Biochemist: The target is a type II toxin-antitoxin system HicB family antitoxin from Thermoactinomycetaceae: MMKNHYVYPVVFEQAKNNVSFYFPDFPGFVGTHETVAKGISAARDLLEEAILQYEAASKPLPSPSDPKSIKLYDPTDRIVFIDVWMPPDEKNNNE

The starting nanobody, numbered sequentially, is: QVQLVESGGGLVQPGGSLRLSCVASGFTSSRDMFNWFRQAPGKEREFVAGVGAITGNPYYADSVKGRFTVSRDDAKNTVYLQMNSLKPEDTGVYYCKRRILRSRETLWGQGTQVTVSS

Backbone model:
């Protein structure tokens, strides 16, 4: 069954002058931004890229990690759930 | 309007190399994702390689990993596919595909023929 809506956890790490994030389920999908708001926007774009990458390669997406199983190393770290909508291609977009 | 034009295809012997280019005309952005696909006669179009719009990370089909290299030059609005150690099963029409993040628009080029034959 093809899904149109995807939700994945993202770990945000607060630093003195910025915020960083990573996806437990998508190694290498990371970012560092001036504010949480910019970080959330960037994370959504990166999640869309990750989903499109897996779909192009016909690879199954990883299951979203259970937040209870995500190890946090600093008490100020936060888990944020990020979602994207991926409508079917046939609606689409040929010009 | 935006168009994709592939070039660099041709006839090559097994073990040879080719470099494909996909030039995007018109306005593009750093949020454009580009993928290479190929299609042999009588078969479905299959994914070959792509490069992340934001990450810049290359990713490949298992059948070409280690032999093909994808890259992009945003200053020239061009995506490249370097194909080494070519095999007869690499024969087909190679297409460039662009997807625009957020808008979900998809655009295909017209293709360039690659033939690997003795």

Structural biologist: Every structure and binding effect we discuss is computed, not measured.

Biochemist: The first mutant combines Met33→Phe, Thr55→Asp and Ser103→Gly. How does it fare?

Structural biologist: It comes out far behind in the prediction, with no reliable placement on the target. In our template, the starting design, CDR1's Met33 lies against target Glu49 and Leu52, CDR2's Thr55 hydrogen-bonds to that glutamate, and CDR3's Ser103 has no steady partner. Aspartate might repel Glu49, but no substitution is isolated here.

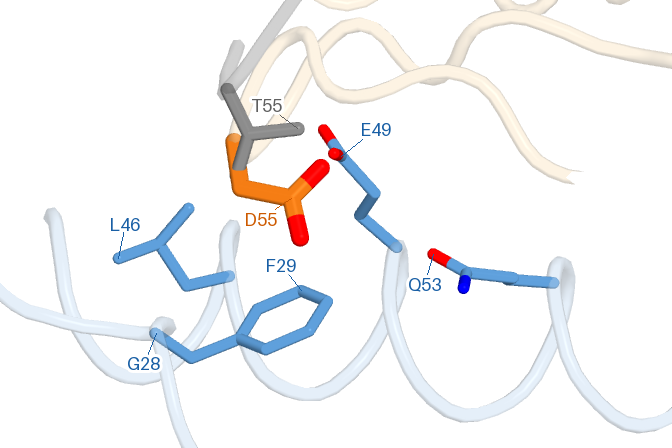
Thr55→Asp, overlaid on the earlier pose near Phe29 and Glu49, with the old side chain gray, the new one orange and target residues blue. Only one of the repeated predictions is pictured each time, with dashes for its possible hydrogen bonds; a bond that most other predictions lack is treated as absent in the text.

Biochemist: What about Arg31→Asn, Asn57→His and Arg104→Met?

Structural biologist: That is expected to be a much weaker binder, and its position is uncertain. It gives up CDR1 Arg31's salt bridge to target Asp45 and replaces CDR3's Arg104, which rests against target Met86 and Pro87. CDR2's Asn57 only grazes the target. Losing positive charge beside an acidic surface may be the cost.

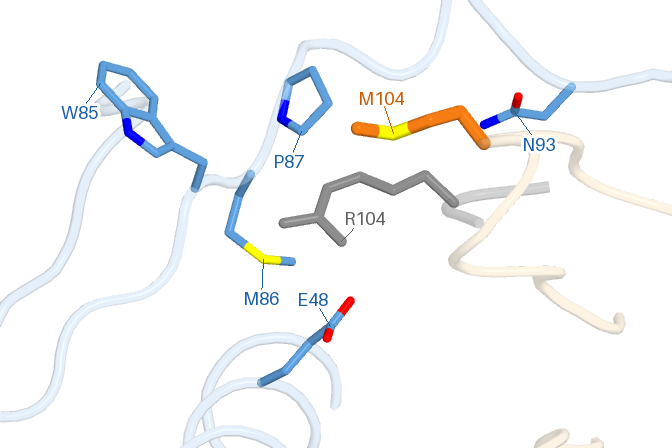
Arg104→Met, overlaid on the earlier pose near Glu48, Met86 and Pro87.

Biochemist: And Met33→Val, Arg99→Val and Thr106→Ile?

Structural biologist: This mutant comes out ahead in the prediction and becomes the template. Both valines keep their predecessors' contact with target Leu52, although position 33 loses target Glu49 and position 99, in CDR3, loses its salt bridge to target Asp89. Ile106, like the threonine, just brushes target Asn93. The binder's Ile54 gains contact with Glu49, and its Leu101 with Leu52. Compact hydrophobic side chains may fit better around that leucine, but the credit belongs to the set.

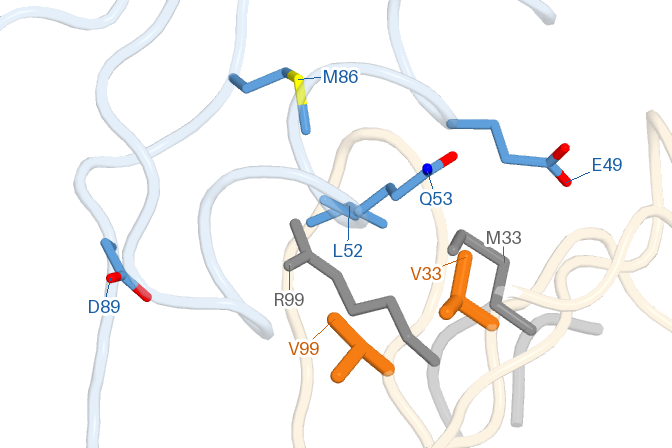
Met33→Val and Arg99→Val with Glu49, Leu52 and Asp89.

Biochemist: Next, Tyr59→His, Arg102→Glu and Arg104→Thr?

Structural biologist: Together they are predicted to be very harmful, leaving no dependable complex. CDR2's Tyr59 lies against target Gln53. In CDR3, Arg102 forms salt bridges with target Asp45 and Glu48, and Arg104 now does so with Glu55 and Asp89. Glutamate at 102 would turn attraction into repulsion, though the other substitutions may contribute.

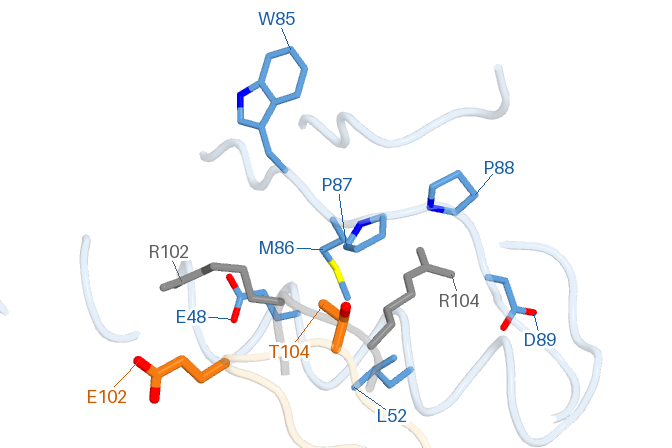
Arg104→Thr and Arg102→Glu, overlaid on the earlier pose near Glu48, Met86 and Asp89.

Biochemist: What does Thr55→Arg do alone?

Structural biologist: It falls far behind in the prediction, without a settled binding position. The threonine touches target Phe29 and hydrogen-bonds to Glu49 through both backbone and side chain. Arginine offers a complementary charge, but probably cannot reproduce that short-range geometry.

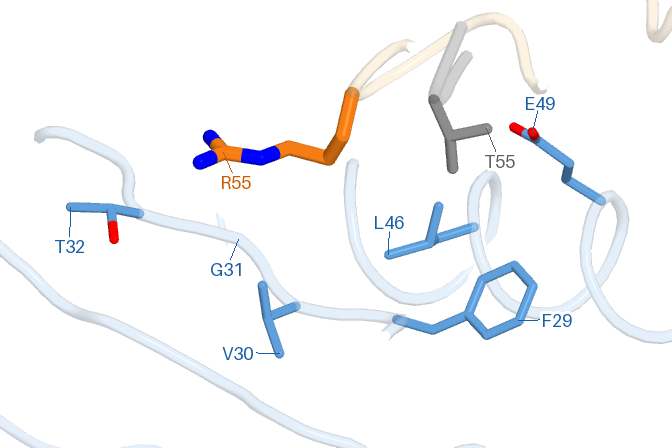
Thr55→Arg with Phe29, Leu46 and Glu49.

Biochemist: How about Arg31→Pro, Gly52→Leu and Asn57→Tyr?

Structural biologist: A much weaker binder is expected, with no credible docking. Proline removes the salt bridge to target Asp45 and constrains CDR1. The binder's Gly52 and Asn57 only skim target Glu49 and Gly28, respectively, and larger residues might crowd them. I cannot separate those effects.

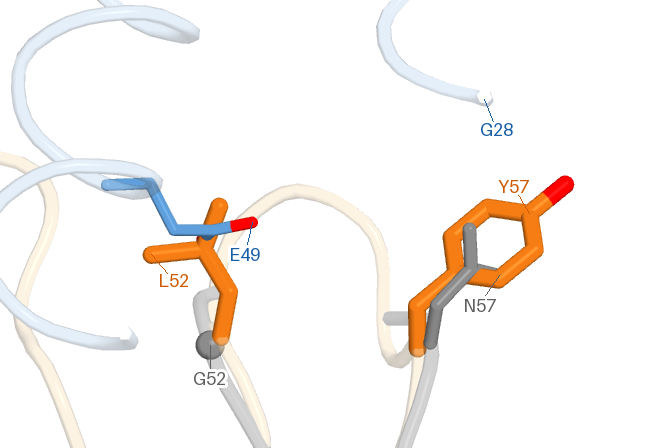
Gly52→Leu and Asn57→Tyr, overlaid on the earlier pose near Gly28 and Glu49.

Biochemist: And just Ser103→Asn?

Structural biologist: It is predicted to be very harmful, and the placement becomes unreliable. This CDR3 serine makes only glancing contact with target Pro87, so the contacts do not explain the result.

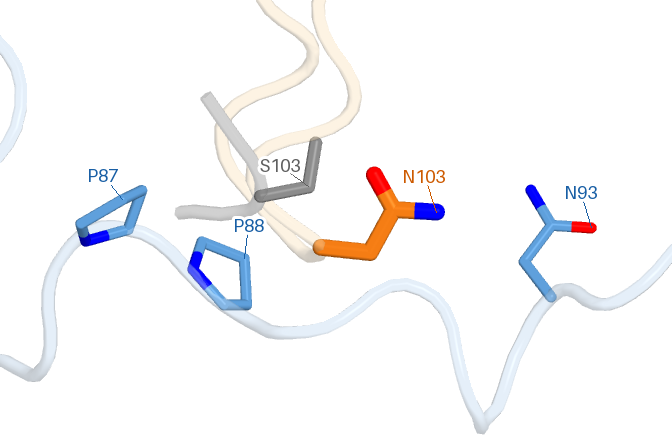
Ser103→Asn with Pro87, Pro88 and Asn93.

Biochemist: What happens with Gly52→Tyr, Ile54→His and Leu101→Asn?

Structural biologist: The prediction puts this mutant far behind and cannot place it with confidence. CDR2's Ile54 nestles against Asp45, Leu46 and Glu49 on the target helix, while CDR3's Leu101 covers Glu48 and Leu52. Polar replacements could spoil that fit, as could a bulky ring at the binder's position 52.

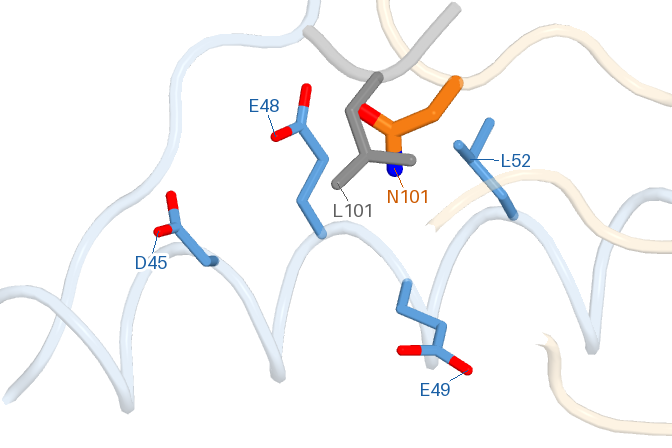
Leu101→Asn with Asp45, Glu48, Glu49 and Leu52.

Biochemist: Take Val33→Tyr, Thr55→Asn and Ser103→Leu.

Structural biologist: I expect a far weaker binder from the prediction, which finds no trustworthy arrangement. Tyrosine may be too large for Val33's place against target Leu52, and asparagine may disturb Thr55's hydrogen bonds to target Glu49. Ser103 has also proved sensitive, so each substitution is suspect.

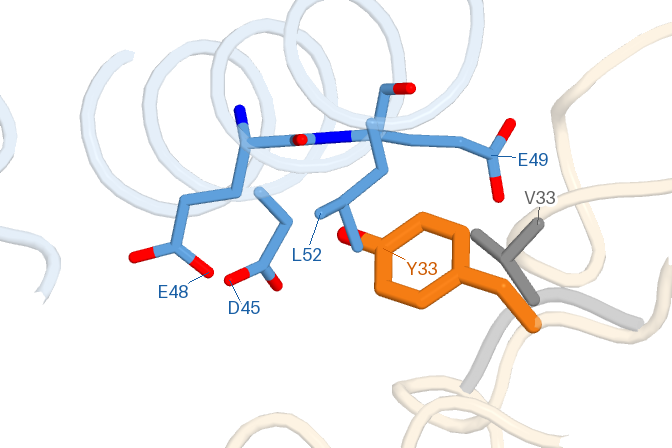
Val33→Tyr, overlaid on the earlier pose near Glu49 and Leu52.

Biochemist: What about Arg104→Leu by itself?

Structural biologist: That is predicted to do great harm, with no clear binding mode left. The arginine runs along the target loop from Met86 to Asp89, forms salt bridges with Glu55 and Asp89, and hydrogen-bonds to Tyr6 and the Pro87 backbone. Leucine's side chain offers neither charge nor hydrogen bonds, which suggests nonpolar contact is insufficient here.

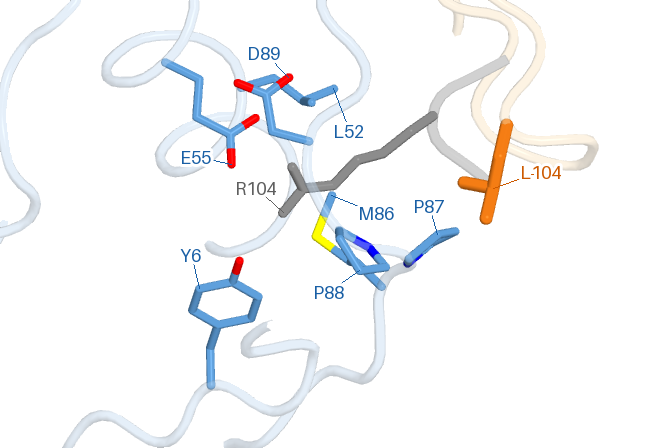
Arg104→Leu, overlaid on the earlier pose near Tyr6, Glu55, Pro87 and Asp89.

Biochemist: And Arg31→Lys?

Structural biologist: It is expected to be a stronger binder, and is carried forward as the template. Lysine keeps the salt bridge to target Asp45, and the nanobody shifts. Its Tyr59 reaches target Ala57, Leu101 trades Leu52 for Asp45, and Arg102 gains a hydrogen bond to Ser41. The binder's Thr55 loses its packing against Phe29 and Glu49 but retains its hydrogen bonds. The benefit may come from this resettling.

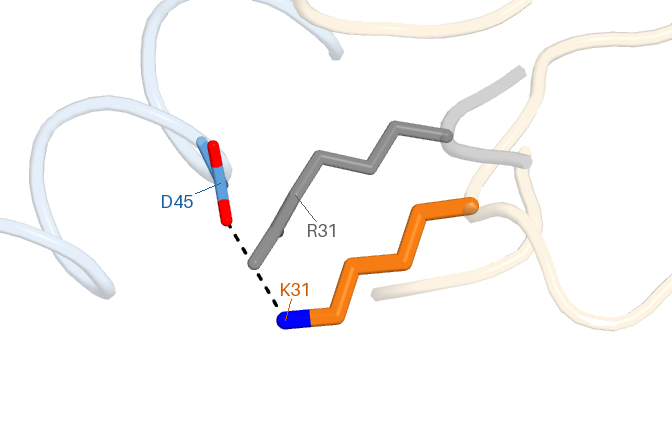
Arg31→Lys with Asp45.

Biochemist: How does Arg104→Ser do on that template?

Structural biologist: It lands far behind in the prediction, its position unresolved. After the shift, Arg104 forms a salt bridge with target Glu48, leans on Met86 and hydrogen-bonds to the Trp85 backbone. Serine is uncharged and presumably too short to span these partners.

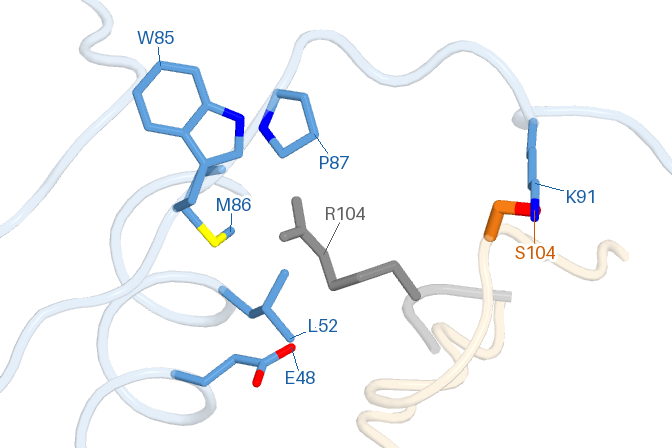
Arg104→Ser, overlaid on the earlier pose near Glu48, Trp85 and Met86.

Biochemist: What of Thr55→Asp on its own?

Structural biologist: Even alone it is predicted to be very harmful, and no convincing complex forms. It replaces a hydroxyl that hydrogen-bonds to target Glu49 with a like charge. Since arginine also fared badly, the site probably needs threonine's size and hydrogen bonding more than any charge.

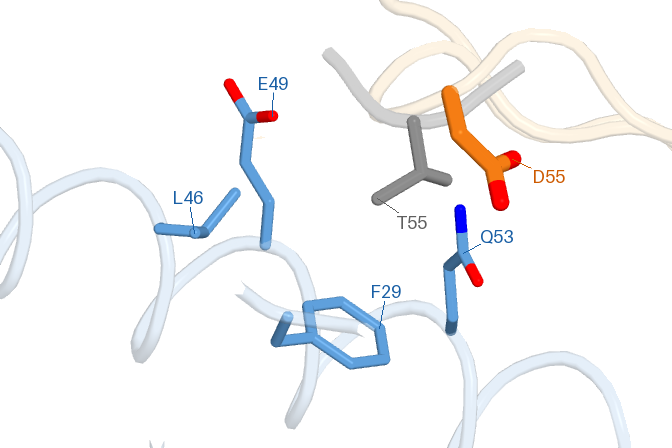
Thr55→Asp with Phe29, Glu49 and Gln53.

Biochemist: And Val33→Arg?

Structural biologist: The mutant is expected to be a much weaker binder, lacking a well-defined position. Val33 now sits against target Glu49 and Leu52. Despite the neighboring acid, a long, charged side chain seems ill suited to this partly hydrophobic spot.

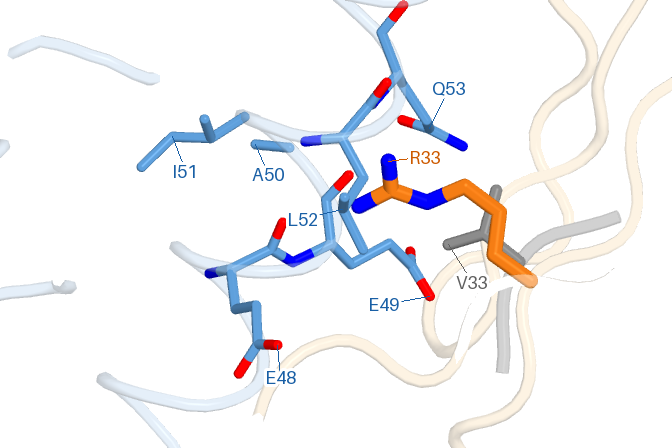
Val33→Arg, overlaid on the earlier pose near Glu49, Leu52 and Gln53.

Biochemist: What does Val99→Ile give?

Structural biologist: It comes out behind in the prediction. Both residues touch target Leu52. The binder's Thr55 regains target Phe29 and Arg102 hydrogen-bonds to the Ser41 backbone, while Tyr59 loses Ala57. The extra carbon may nudge the fit, but these mixed changes offer no clear explanation.

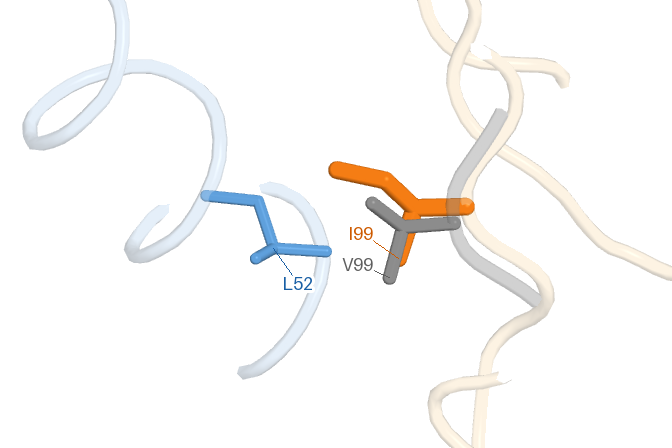
Val99→Ile with Leu52.

Biochemist: And Asn57→Ile?

Structural biologist: This substitution is predicted to be helpful, so it joins the template. Asparagine grazed target Gln53, whereas isoleucine lightly touches Phe29. The binder's Thr55 also recovers contact with Phe29, and Tyr59 gains target Tyr54. A hydrophobic residue may help CDR2 settle near these rings, largely through its neighbors.

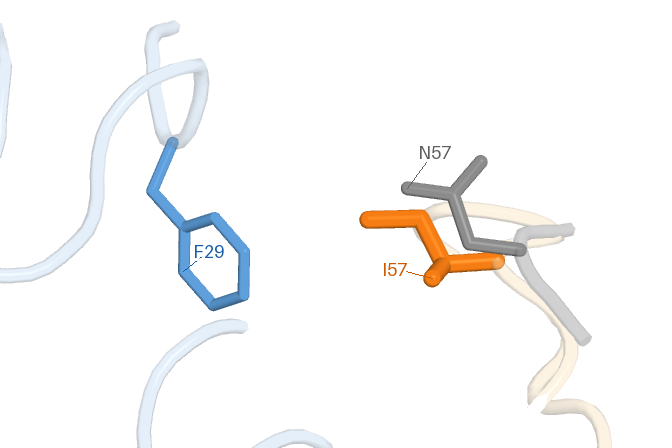
Asn57→Ile with Phe29.

Biochemist: How about Ile54→Thr?

Structural biologist: A far weaker binder is expected, and the docking becomes uncertain. Ile54 lies against target Asp45, Leu46 and Glu49, with its backbone hydrogen-bonded to Glu49. Threonine keeps the branching but is smaller and polar, so hydrophobic bulk appears to matter.

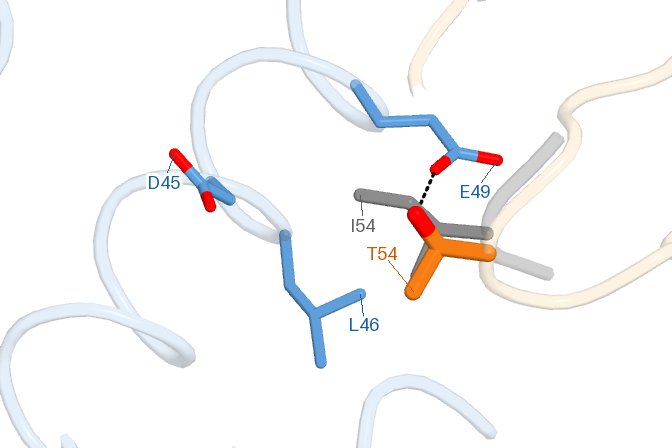
Ile54→Thr with Asp45, Leu46 and Glu49.

Biochemist: What happens with Gly50→Leu, Val51→Pro and Tyr59→Gln?

Structural biologist: They come out far behind in the prediction, with no dependable placement. All lie in CDR2, where Gly50's backbone hydrogen-bonds to target Gln53, Val51 brushes it, and Tyr59 rests against Gln53 and Tyr54. Crowding, backbone strain or the missing ring could each be responsible.

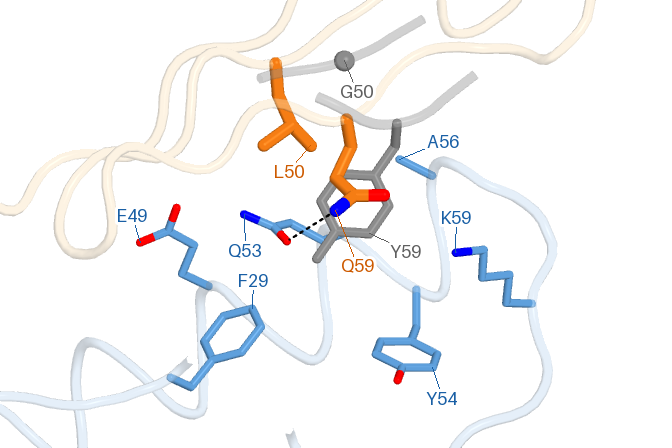
Tyr59→Gln and Gly50→Leu with Gln53, Tyr54 and Ala56.

Biochemist: And Arg104→Lys?

Structural biologist: It is predicted to be harmful, though less so than leucine or serine was. Lysine keeps the salt bridge to target Glu48 and touches Met86 and Pro87. However, the hydrogen bond to the Trp85 backbone disappears, as does the one from the binder's Arg102 backbone to Glu48. Charge seems to do part of the job, with arginine's broader hydrogen bonding adding to it.

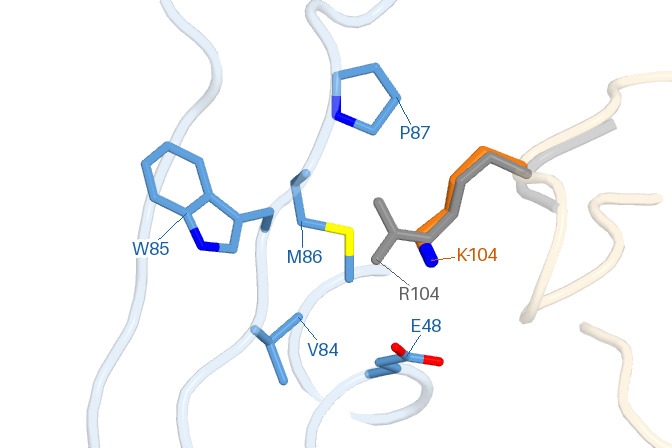
Arg104→Lys with Glu48, Trp85, Met86 and Pro87.

Biochemist: Which design is best overall?

Structural biologist: The one carrying Arg31→Lys, Met33→Val, Asn57→Ile, Arg99→Val and Thr106→Ile. It comes out far ahead of the start in the prediction, although confidence in its interface is only moderate.

Its sequence is: QVQLVESGGGLVQPGGSLRLSCVASGFTSSKDVFNWFRQAPGKEREFVAGVGAITGIPYYADSVKGRFTVSRDDAKNTVYLQMNSLKPEDTGVYYCKRVILRSREILWGQGTQVTVSS

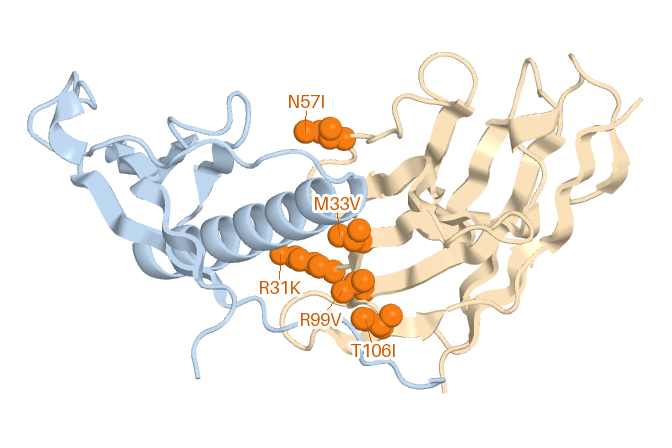
The final complex, with the target pale blue, the binder pale orange and side chains that differ from the start as orange spheres.

Biochemist: So what does this target want from a binder?

Structural biologist: The predictions favor positive charges at particular places along its acidic helix: the binder's Lys31 and Arg102 facing Asp45, and Arg104 linking Glu48 to the Trp85 backbone. Nearby they favor aliphatic side chains, with valines at 33 and 99 against target Leu52, and Ile54 and Leu101 along the helix. In CDR2, Thr55 supplies hydrogen bonds to target Glu49, Ile57 sits near Phe29, and Tyr59 meets Gln53 and Tyr54. The binder's framework Phe47 covers Ala56 and Ala57, and its Ile106 lies against Glu90 and Asn92, though neither is tested alone.

The predictions argue against arginine at binder position 33, either charge at 55, a smaller polar residue at 54, extra bulk at 99, asparagine at 103 and replacing Arg104. Enlarging the binder's Gly50 or Gly52 also looks risky, but that evidence comes only from combined substitutions.